The starting design is an antibody Fv that sits against a mostly helical surface of an integrase from Planctomycetota. The target sequence may represent just one domain of that protein.

Target sequence: MKKHEWREKTEDGGVRLVTATRHAGKWALQSRLKSEMEWTKFPTIPLEDLEALREVIWNKYQRSRVPHGHVLEIDQLIERAKN

Starting design: VH: EVKLHQSGAELVNPGASVKISCKAPGYTSTDNVIEWVKQRPGHGLEWIGEILLSSGLTNYNEKFKDKATFTADTSSNTAYMQLSSLTSDDSAVYYCAKGSLKYWGQGTTVTVSS VL: DIELTQSPSSMYASLGERVTITCKASQDIKKFLNWFQQKPGKSPKTLIYHASTLADGVPSRFSGSGSGQDYSLIISSLEFEDMGIYYCLQGKRTPSTFGGGTKLELK

Predicted structure:
Amino acid sequence: MKKHEWREKTEDGGVRLVTATRHAGKWALQSRLKSEMEWTKFPTIPLEDLEALREVIWNKYQRSRVPHGHVLEIDQLIERAKN
Amino acid sequence: EVKLHQSGAELVNPGASVKISCKAPGYTSTDNVIEWVKQRPGHGLEWIGEILLSSGLTNYNEKFKDKATFTADTSSNTAYMQLSSLTSDDSAVYYCAKGSLKYWGQGTTVTVSS
Amino acid sequence: DIELTQSPSSMYASLGERVTITCKASQDIKKFLNWFQQKPGKSPKTLIYHASTLADGVPSRFSGSGSGQDYSLIISSLEFEDMGIYYCLQGKRTPSTFGGGTKLELK
């Protein structure tokens, strides 16, 4: 099971915390504003979040911390989301 | 060092299909992703797509999705690319590669004759 | 697709000369850029990955730099075996795309 975390600046200057997990070949994503306590789960991962996840995973793959197959899985999800 | 071995050169008629193999010796990771690249004479390089050998999961460059079909035989660590409905534009050297194009096969020349 | 524009498309250079080849991306690729060398009749060989990391077995006269949309491959002192065609490749977005190549010939 792999867990990936990052943060993003929102348009109004806040911070969005994002967590993606992989379990049994399936990816799940949740996020929370740093100022809030509630996590939002995404039944379908938005394209923008898939692209951010792809960046995180690619960097880890280049350092041998995730398999190449995880990058391919995210790229397939990105292609599906563009359709 | 990882060495990828591709099947030999092909001379084929227009409209035919060809199937190129790419074998990786030994299994050195929990998965293998094989990527395919086209190089036409006097042209640059084009990424065709990729396949995860363990699951058969694929990603295709949109330009090639109606031209190329990837399959895999996990037990032999061999990836295959079939090119269909061949035209003169398909005459090229085709490479397989691994590790985000770090390790390359020797190339397979496909020549589409008249 | 992300376009990569290499410059120059070809060049002549003398032994010992410093050579710079550039690659400009149509959008920010965040250093997801590799450089390759290809000699006639041979498969491409990886020189640089992640914009600036030298691949194993590549001479230290090769280096890479850049960020955002603008990247460079530098050969600090040209040697005879450096003749060939150089390509950049982005791995930021599927499909991965190559630059048009730079043919490097000895003067």
């Amino acid at each position: 099971m792999k867990k990936h975390e990052w943060r993003e600046k929102t348009e109004d200057g806040g911070v969005r915390l994002v967590t993606a997990t992989r379990h049994a070949g399936k990816w799940a994503l949740q996020s929370r504003l740093k100022s809030e306590m509630e996590w939002t789960k995404f039944p379908t991962i938005p394209l923008e979040d898939l692209e951010a996840l792809r960046e995180v995973i690619w960097n880890k793959y280049q350092r041998s911390r995730v398999p190449h197959g995880h990058v391919l899985e995210i790229d397939q999800l990105i292609e599906r989301a563009k359709n | 060092e990882v060495k990828l071995h591709q099947s030999g050169a092909e001379l084929v008629n227009p409209g035919a299909s060809v199937k190129i193999s790419c074998k990786a010796p030994g299994y050195t990771s929990t998965d293998n992703v094989i990527e395919w690249v086209k190089q036409r004479p006097g042209h640059g390089l084009e990424w065709i797509g990729e396949i995860l050998l363990s699951s058969g999961l694929t990603n295709y460059n949109e330009k090639f999705k109606d031209k190329a079909t990837f399959t895999a035989d996990t037990s032999s660590n061999t990836a295959y690319m079939q090119l269909s409905s061949l035209t003169s534009d398909d005459s090229a050297v085709y490479y397989c590669a691994k590790g985000s194009l770090k390790y390359w096969g020797q190339g397979t020349t496909v020549t589409v004759s008249s | 697709d992300i376009e990569l524009t290499q410059s120059p498309s070809s060049m002549y250079a003398s032994l010992g000369e410093r050579v710079t080849i550039t690659c400009k991306a149509s959008q920010d690729i965040k250093k997801f850029l590799n450089w390759f060398q290809q000699k006639p009749g041979k498969s491409p060989k990886t020189l640089i990955y992640h914009a600036s990391t030298l691949a194993d077995g590549v001479p230290s006269r090769f280096s890479g730099s850049g960020s955002g949309q603008d990247y460079s491959l530098i050969i600090s002192s040209l040697e005879f075996e450096d003749m060939g065609i150089y390509y950049c490749l982005q791995g930021k977005r599927t499909p991965s795309t190559f630059g048009g190549g730079t043919k490097l010939e000895l003067k």

Residues are numbered sequentially along each chain. The heavy-chain loops lie mainly over target H68 to Q76 and also reach target Y61. The light-chain loops cover target E51 to N59 and extend to target D75. All structures and binding effects here are predictions from scoring modelled interfaces, not measurements. Each mutation is made on, and compared with, the best design so far, called the template.

## Design 1: light-chain R93S

Problem: What happens when light-chain R93S puts a small polar residue into CDR-L3?

Solution: The modelled interaction stays about the same. Arginine forms a salt bridge with target E51, whereas serine finds no steady partner. That bridge appears dispensable, perhaps because water competes for the charges. The template keeps R93.

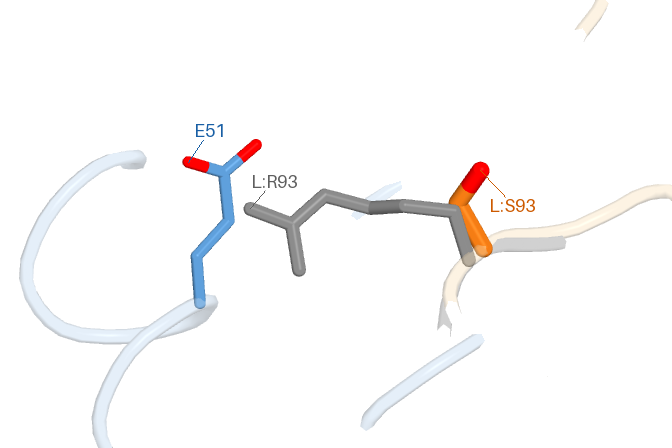
Light-chain R93S is shown near target E51, with the old side chain gray, the new one orange and target residues blue. Each close-up shows one of several predicted models, with close polar atoms joined by dashes; the description keeps to bonds found in a majority of the models.

## Design 2: heavy-chain L57D

Problem: How does CDR-H2 take the acidic side chain introduced by heavy-chain L57D?

Solution: The modelled interaction gets weaker. Leucine rests against target L72, E73 and Q76, while the aspartate variant cannot be placed reliably. Losing a nonpolar surface and bringing negative charge toward target E73 are both plausible causes. L57 stays.

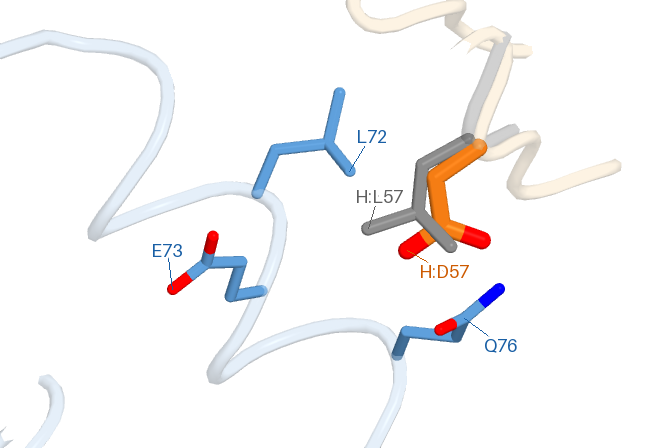
Heavy-chain L57D is laid onto the earlier design's pose, beside target L72, E73 and Q76.

## Design 3: heavy-chain D31Y

Problem: Heavy-chain D31Y places an aromatic ring in CDR-H1. What follows?

Solution: A weaker modelled interaction results. Aspartate hydrogen-bonds to the backbone of target G69, and with tyrosine the binding arrangement becomes uncertain. A compact acceptor may suit this stretch of backbone better than a bulky ring. The template retains D31.

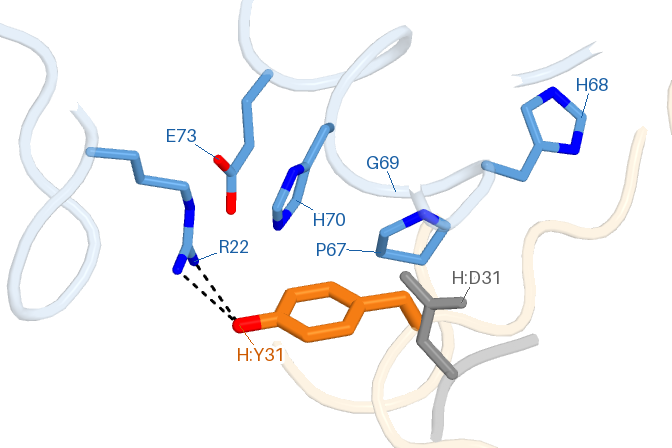
Heavy-chain D31Y is shown with target R22, P67, H68, G69, H70 and E73.

## Design 4: heavy-chain S100L

Problem: What does the larger, nonpolar residue of heavy-chain S100L do in CDR-H3?

Solution: It weakens the modelled interaction. Serine nestles against target Y61 and hydrogen-bonds to it through both backbone and side chain. Leucine has no hydroxyl and needs more room, which may explain why no dependable pose emerges. S100 remains.

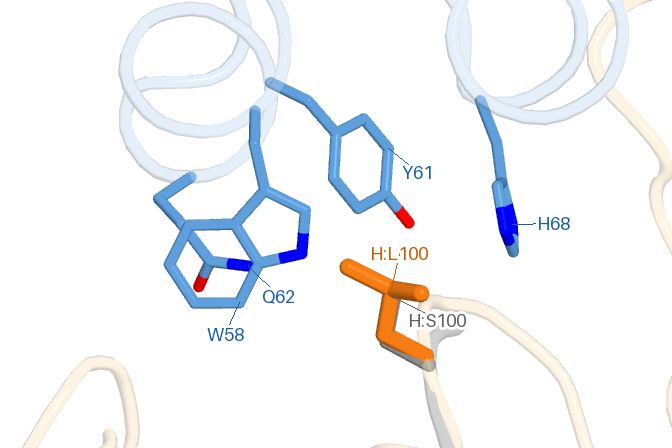
Heavy-chain S100L appears with target W58, Y61, Q62 and H68.

## Design 5: light-chain K30E

Problem: What comes of reversing a charge in CDR-L1 with light-chain K30E?

Solution: The modelled interaction hardly changes. Lysine's packing and salt bridge with target E55 give way to a meeting of like charges, but light-chain K92 now pairs with E55, possibly compensating. Light-chain R93 also comes near the positive target R54, and light-chain G91 and T94 lose their hydrogen bonds to target R54 and D75, respectively. The mutation is not adopted.

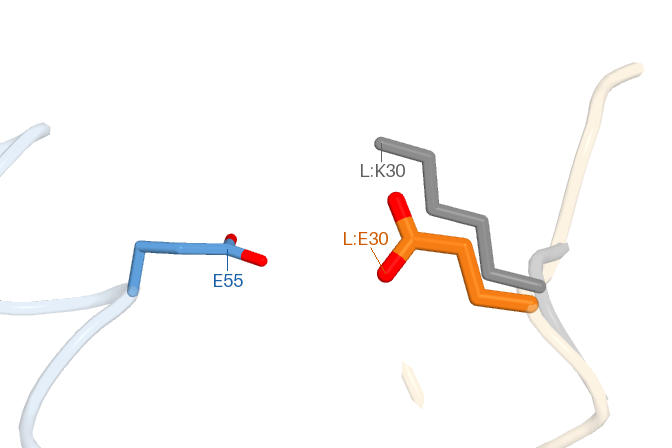
Light-chain K30E is shown near target E55, with the old binder laid onto the new pose.

## Design 6: heavy-chain L52P

Problem: How does the design respond to heavy-chain L52P in CDR-H2?

Solution: The modelled interaction gets much weaker. Leucine lies against target G69, and the proline variant has no trustworthy placement. Proline restricts the backbone and lacks an amide hydrogen, so it may distort the loop as well as remove leucine's fit. L52 is kept.

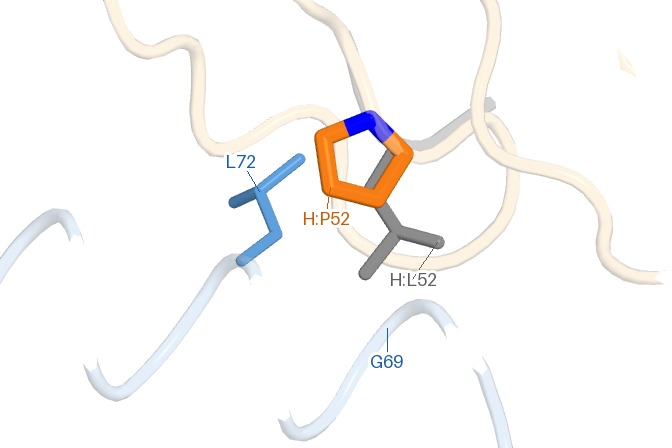
Heavy-chain L52P is overlaid on the earlier design's pose, near target G69 and L72.

## Design 7: heavy-chain N59V

Problem: Heavy-chain N59V exchanges an amide for a branched hydrocarbon in CDR-H2. What is the effect?

Solution: There is little change in the modelled interaction. Asparagine hydrogen-bonds to the backbone of target L72 and Q76 and touches target D75 and Q76. Valine packs against L72, D75 and Q76 without those bonds, and heavy-chain T58 loses its backbone bond to target Q76. Packing seems to offset the polar losses. N59 stays.

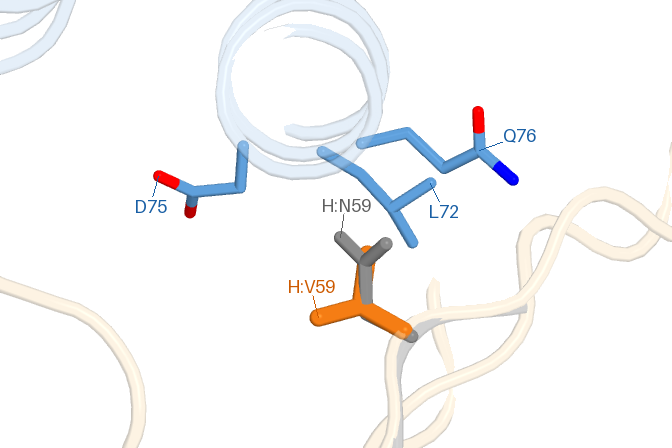
Heavy-chain N59V is drawn with target L72, D75 and Q76.

## Design 8: heavy-chain E50D

Problem: What happens when heavy-chain E50D shortens a CDR-H2 side chain while keeping its charge?

Solution: The modelled interaction weakens sharply. Glutamate leans on target L72, with its charge close to the similarly negative target D75. Aspartate yields no reliable pose; it may lose the reach needed for packing while retaining the repulsion. The template is unchanged.

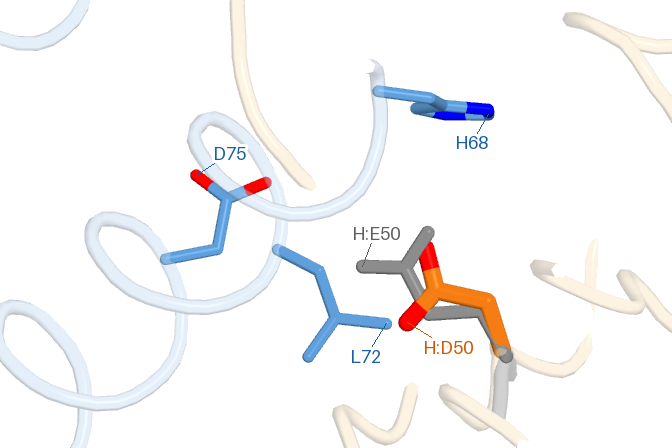
Heavy-chain E50D is shown with target H68, L72 and D75.

## Design 9: light-chain F32Y

Problem: What difference does the hydroxyl added by light-chain F32Y make in CDR-L1?

Solution: The modelled interaction holds about level. Phenylalanine contacts target W58 and N59, while tyrosine keeps only W58. The hydroxyl gains no partner, and the preserved tryptophan contact may be what counts. F32 is retained.

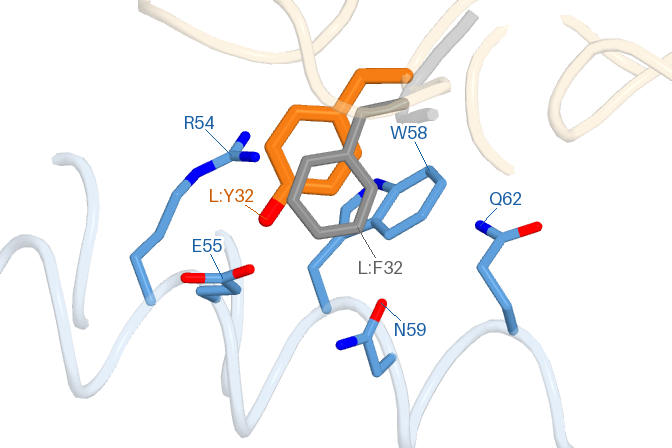
Light-chain F32Y appears with target R54, E55, W58, N59 and Q62.

## Design 10: heavy-chain I51M

Problem: How does heavy-chain I51M, which brings a more flexible side chain to CDR-H2, fare?

Solution: It leaves the modelled interaction much as it was. Both isoleucine and methionine merely graze target L72, suggesting a minor role at the interface. Heavy-chain S100 loses its side-chain hydrogen bond to target Y61 without evident cost. I51 remains.

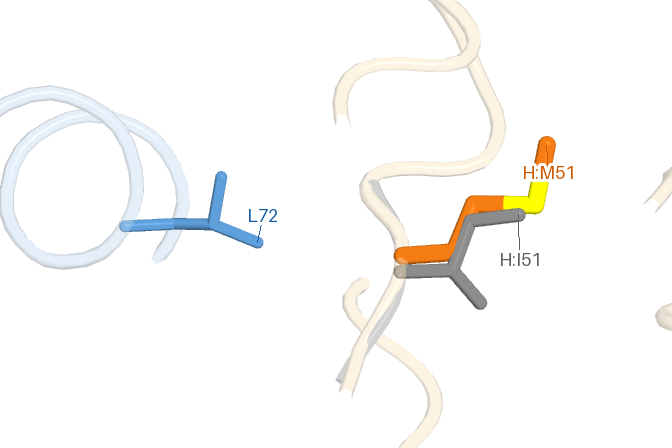
Heavy-chain I51M is shown beside target L72.

## Design 11: light-chain K30H

Problem: What results when light-chain K30H puts an imidazole ring into CDR-L1?

Solution: Again the modelled interaction is essentially unchanged. Histidine packs against target E55 as lysine does, with a hydrogen bond in place of the salt bridge. Together with K30E, this suggests that positive charge is optional here. The template keeps K30.

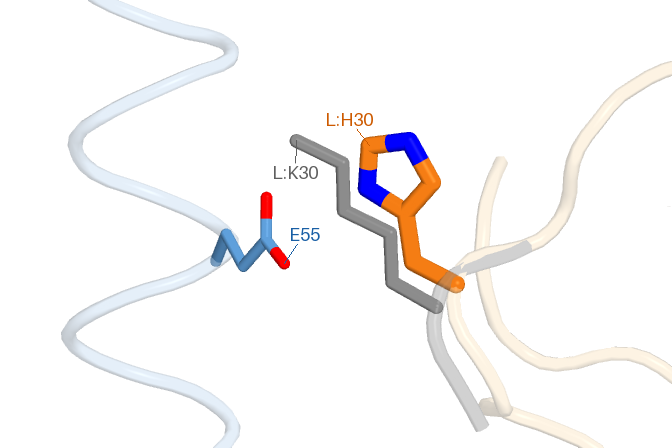
Light-chain K30H is drawn next to target E55.

## Design 12: light-chain G91Q

Problem: Light-chain G91Q adds a side chain to CDR-L3 where there was none. What follows?

Solution: The modelled interaction gets stronger. Glycine offers only a backbone hydrogen bond to target R54. Glutamine preserves it and also lies against target W58. Covering part of that broad aromatic surface probably supplies the gain. This design becomes the template.

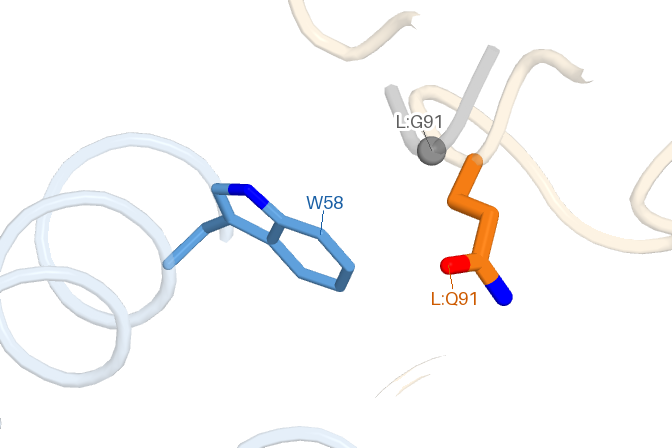
Light-chain G91Q is shown with target W58.

## Design 13: heavy-chain E50R

Problem: What does a charge reversal in CDR-H2, heavy-chain E50R, do to the new template?

Solution: It strengthens the modelled interaction. Arginine keeps glutamate's packing on target L72 and replaces the repulsion from target D75 with a salt bridge, apparently outweighing its own closeness to the positive target R54. Together with E50D, this suggests that both length and charge matter.

Other contacts shift too. Heavy-chain N59 trades packing on target Q76 for L72, and heavy-chain S100 trades a hydrogen bond to target Y61 for packing. Heavy-chain L52 eases away from target G69, while light-chain F32 picks up target N59. The mutation is carried forward.

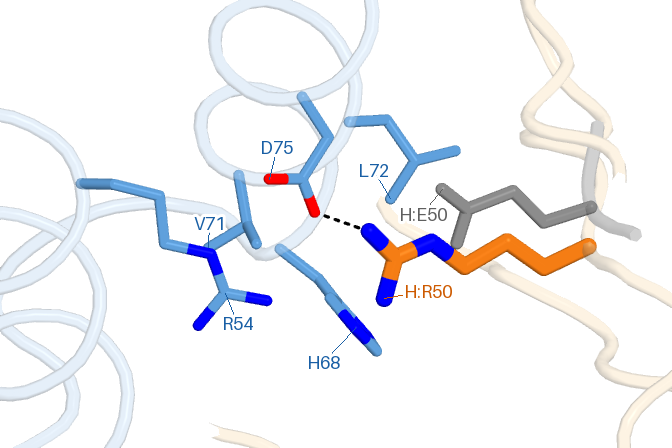
Heavy-chain E50R appears with target R54, H68, V71, L72 and D75.

## Design 14: light-chain K92L

Problem: How does CDR-L3 respond when light-chain K92L replaces a charged residue with a nonpolar one?

Solution: A stronger modelled interaction emerges. Lysine only brushes target R54, whereas leucine packs against target E55 and W58 and bonds to R54 through its backbone. Its hydrocarbon surface likely suits the tryptophan and helps seat the loop.

Light-chain R93 moves its salt bridge from target E51 to E55 and gains a hydrogen bond to the E51 backbone. Light-chain F32 exchanges contact with target E55 for Q62. L92 joins the template.

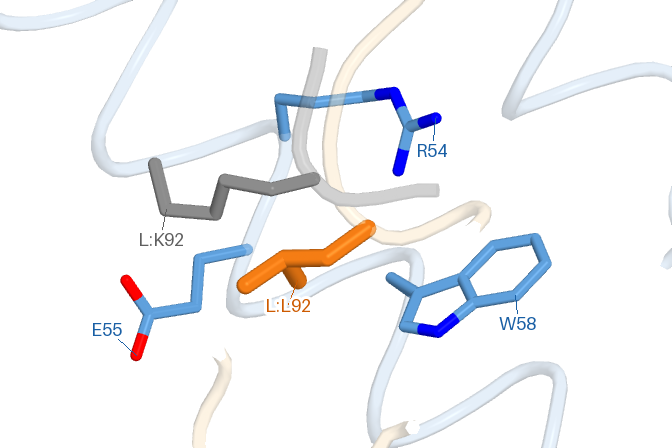
Light-chain K92L is shown with target R54, E55 and W58.

## Design 15: light-chain F32N

Problem: What happens when light-chain F32N swaps a CDR-L1 ring for a small amide?

Solution: The modelled interaction remains comparable. Phenylalanine touches target W58, N59 and Q62; asparagine keeps only W58 but adds a hydrogen bond to it. Heavy-chain L52 also regains packing on target G69. As with F32Y, contact with W58 survives, and a ring appears unnecessary for it. F32 stays.

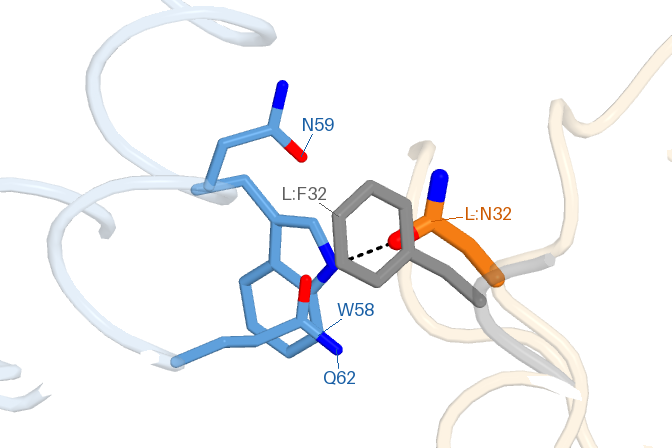
Light-chain F32N is drawn with target W58, N59 and Q62.

## Design 16: light-chain T94D

Problem: What is the effect of introducing an acid into CDR-L3 with light-chain T94D?

Solution: The modelled interaction becomes far weaker. Threonine hydrogen-bonds to target D75, and the aspartate variant's position on the target is uncertain. The likely cause is replacing a hydrogen-bond donor with a carboxylate that repels its former partner. T94 is kept.

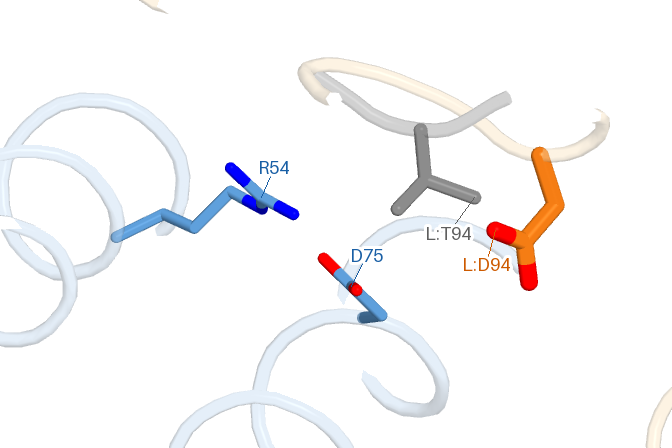
Light-chain T94D appears with target R54 and D75.

## Design 17: heavy-chain L52F

Problem: How does heavy-chain L52F, a larger nonpolar residue in CDR-H2, fare?

Solution: It greatly weakens the modelled interaction. In this template leucine only skims target G69 and L72, yet phenylalanine leaves no convincing pose. Such light contacts do not explain the loss. Considering L52P too, leucine's shape may support the loop or fit a restricted space. L52 remains.

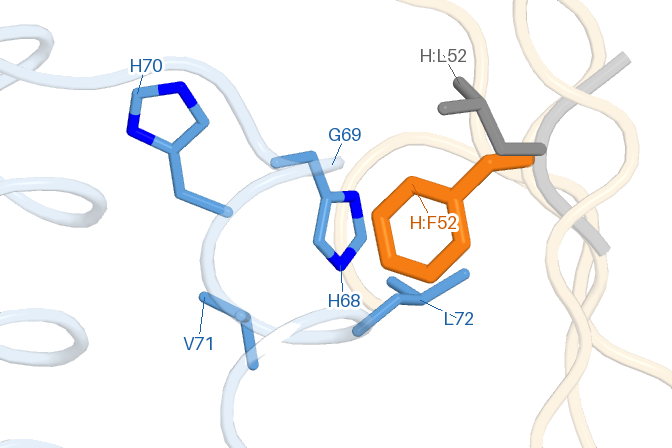
Heavy-chain L52F is laid onto the earlier design's pose, with target H68, G69, H70, V71 and L72.

## Design 18: light-chain L92N

Problem: Light-chain L92N puts a polar residue of similar size into CDR-L3. What results?

Solution: The modelled interaction gets weaker. Asparagine keeps the backbone hydrogen bond to target R54 but loses leucine's packing on target E55 and W58. Light-chain Q91 also loses its bond to target R54, and light-chain R93 its links to target E51 and E55. Since leucine outperforms both lysine and asparagine, nonpolar packing probably holds this loop in place. The template keeps L92.

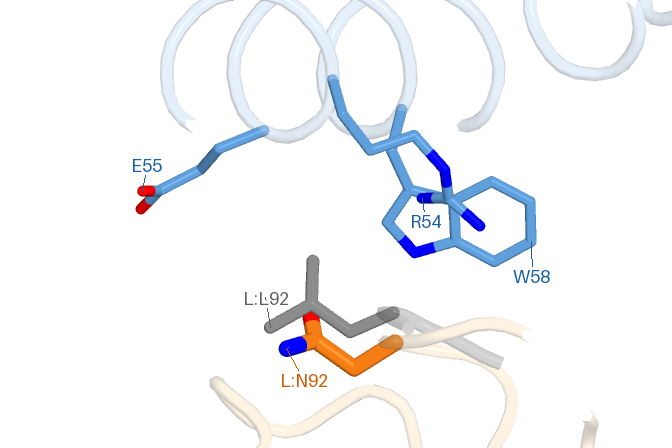
Light-chain L92N is shown with target R54, E55 and W58.

## What the predictions favor

The best design overall is design 14, combining light-chain G91Q, heavy-chain E50R and light-chain K92L. Its modelled interaction is far stronger than the starting design's, and its interface is predicted with confidence.

Final design: VH: EVKLHQSGAELVNPGASVKISCKAPGYTSTDNVIEWVKQRPGHGLEWIGRILLSSGLTNYNEKFKDKATFTADTSSNTAYMQLSSLTSDDSAVYYCAKGSLKYWGQGTTVTVSS VL: DIELTQSPSSMYASLGERVTITCKASQDIKKFLNWFQQKPGKSPKTLIYHASTLADGVPSRFSGSGSGQDYSLIISSLEFEDMGIYYCLQQLRTPSTFGGGTKLELK

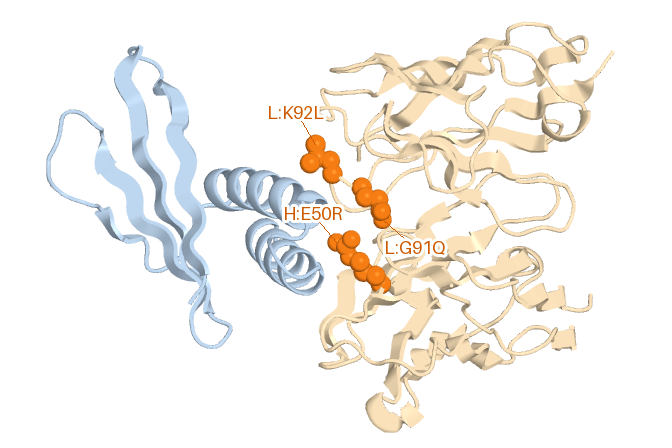
The whole final complex is shown with the target pale blue, the binder pale orange and the side chains that differ from the start as orange spheres.

The predictions favor covering target W58 with glutamine at light-chain 91 and nonpolar leucine at light-chain 92, while their backbones bond to target R54. Around target L72 and D75, they favor a long, positive side chain at heavy-chain 50, leucine at heavy-chain 57 and a hydrogen-bond donor such as threonine at light-chain 94. Compact polar residues suit heavy-chain 31, by the backbone of target H68 and G69, and heavy-chain 100, by target Y61.

Light-chain 30, 32 and 93 and heavy-chain 51 and 59 tolerate the substitutions tried, with no clear predicted gain. The models argue against acids facing target E73 or D75, bulky replacements at heavy-chain 31 or 100, proline or phenylalanine for heavy-chain L52, and polar replacements that sacrifice the packing of light-chain L92.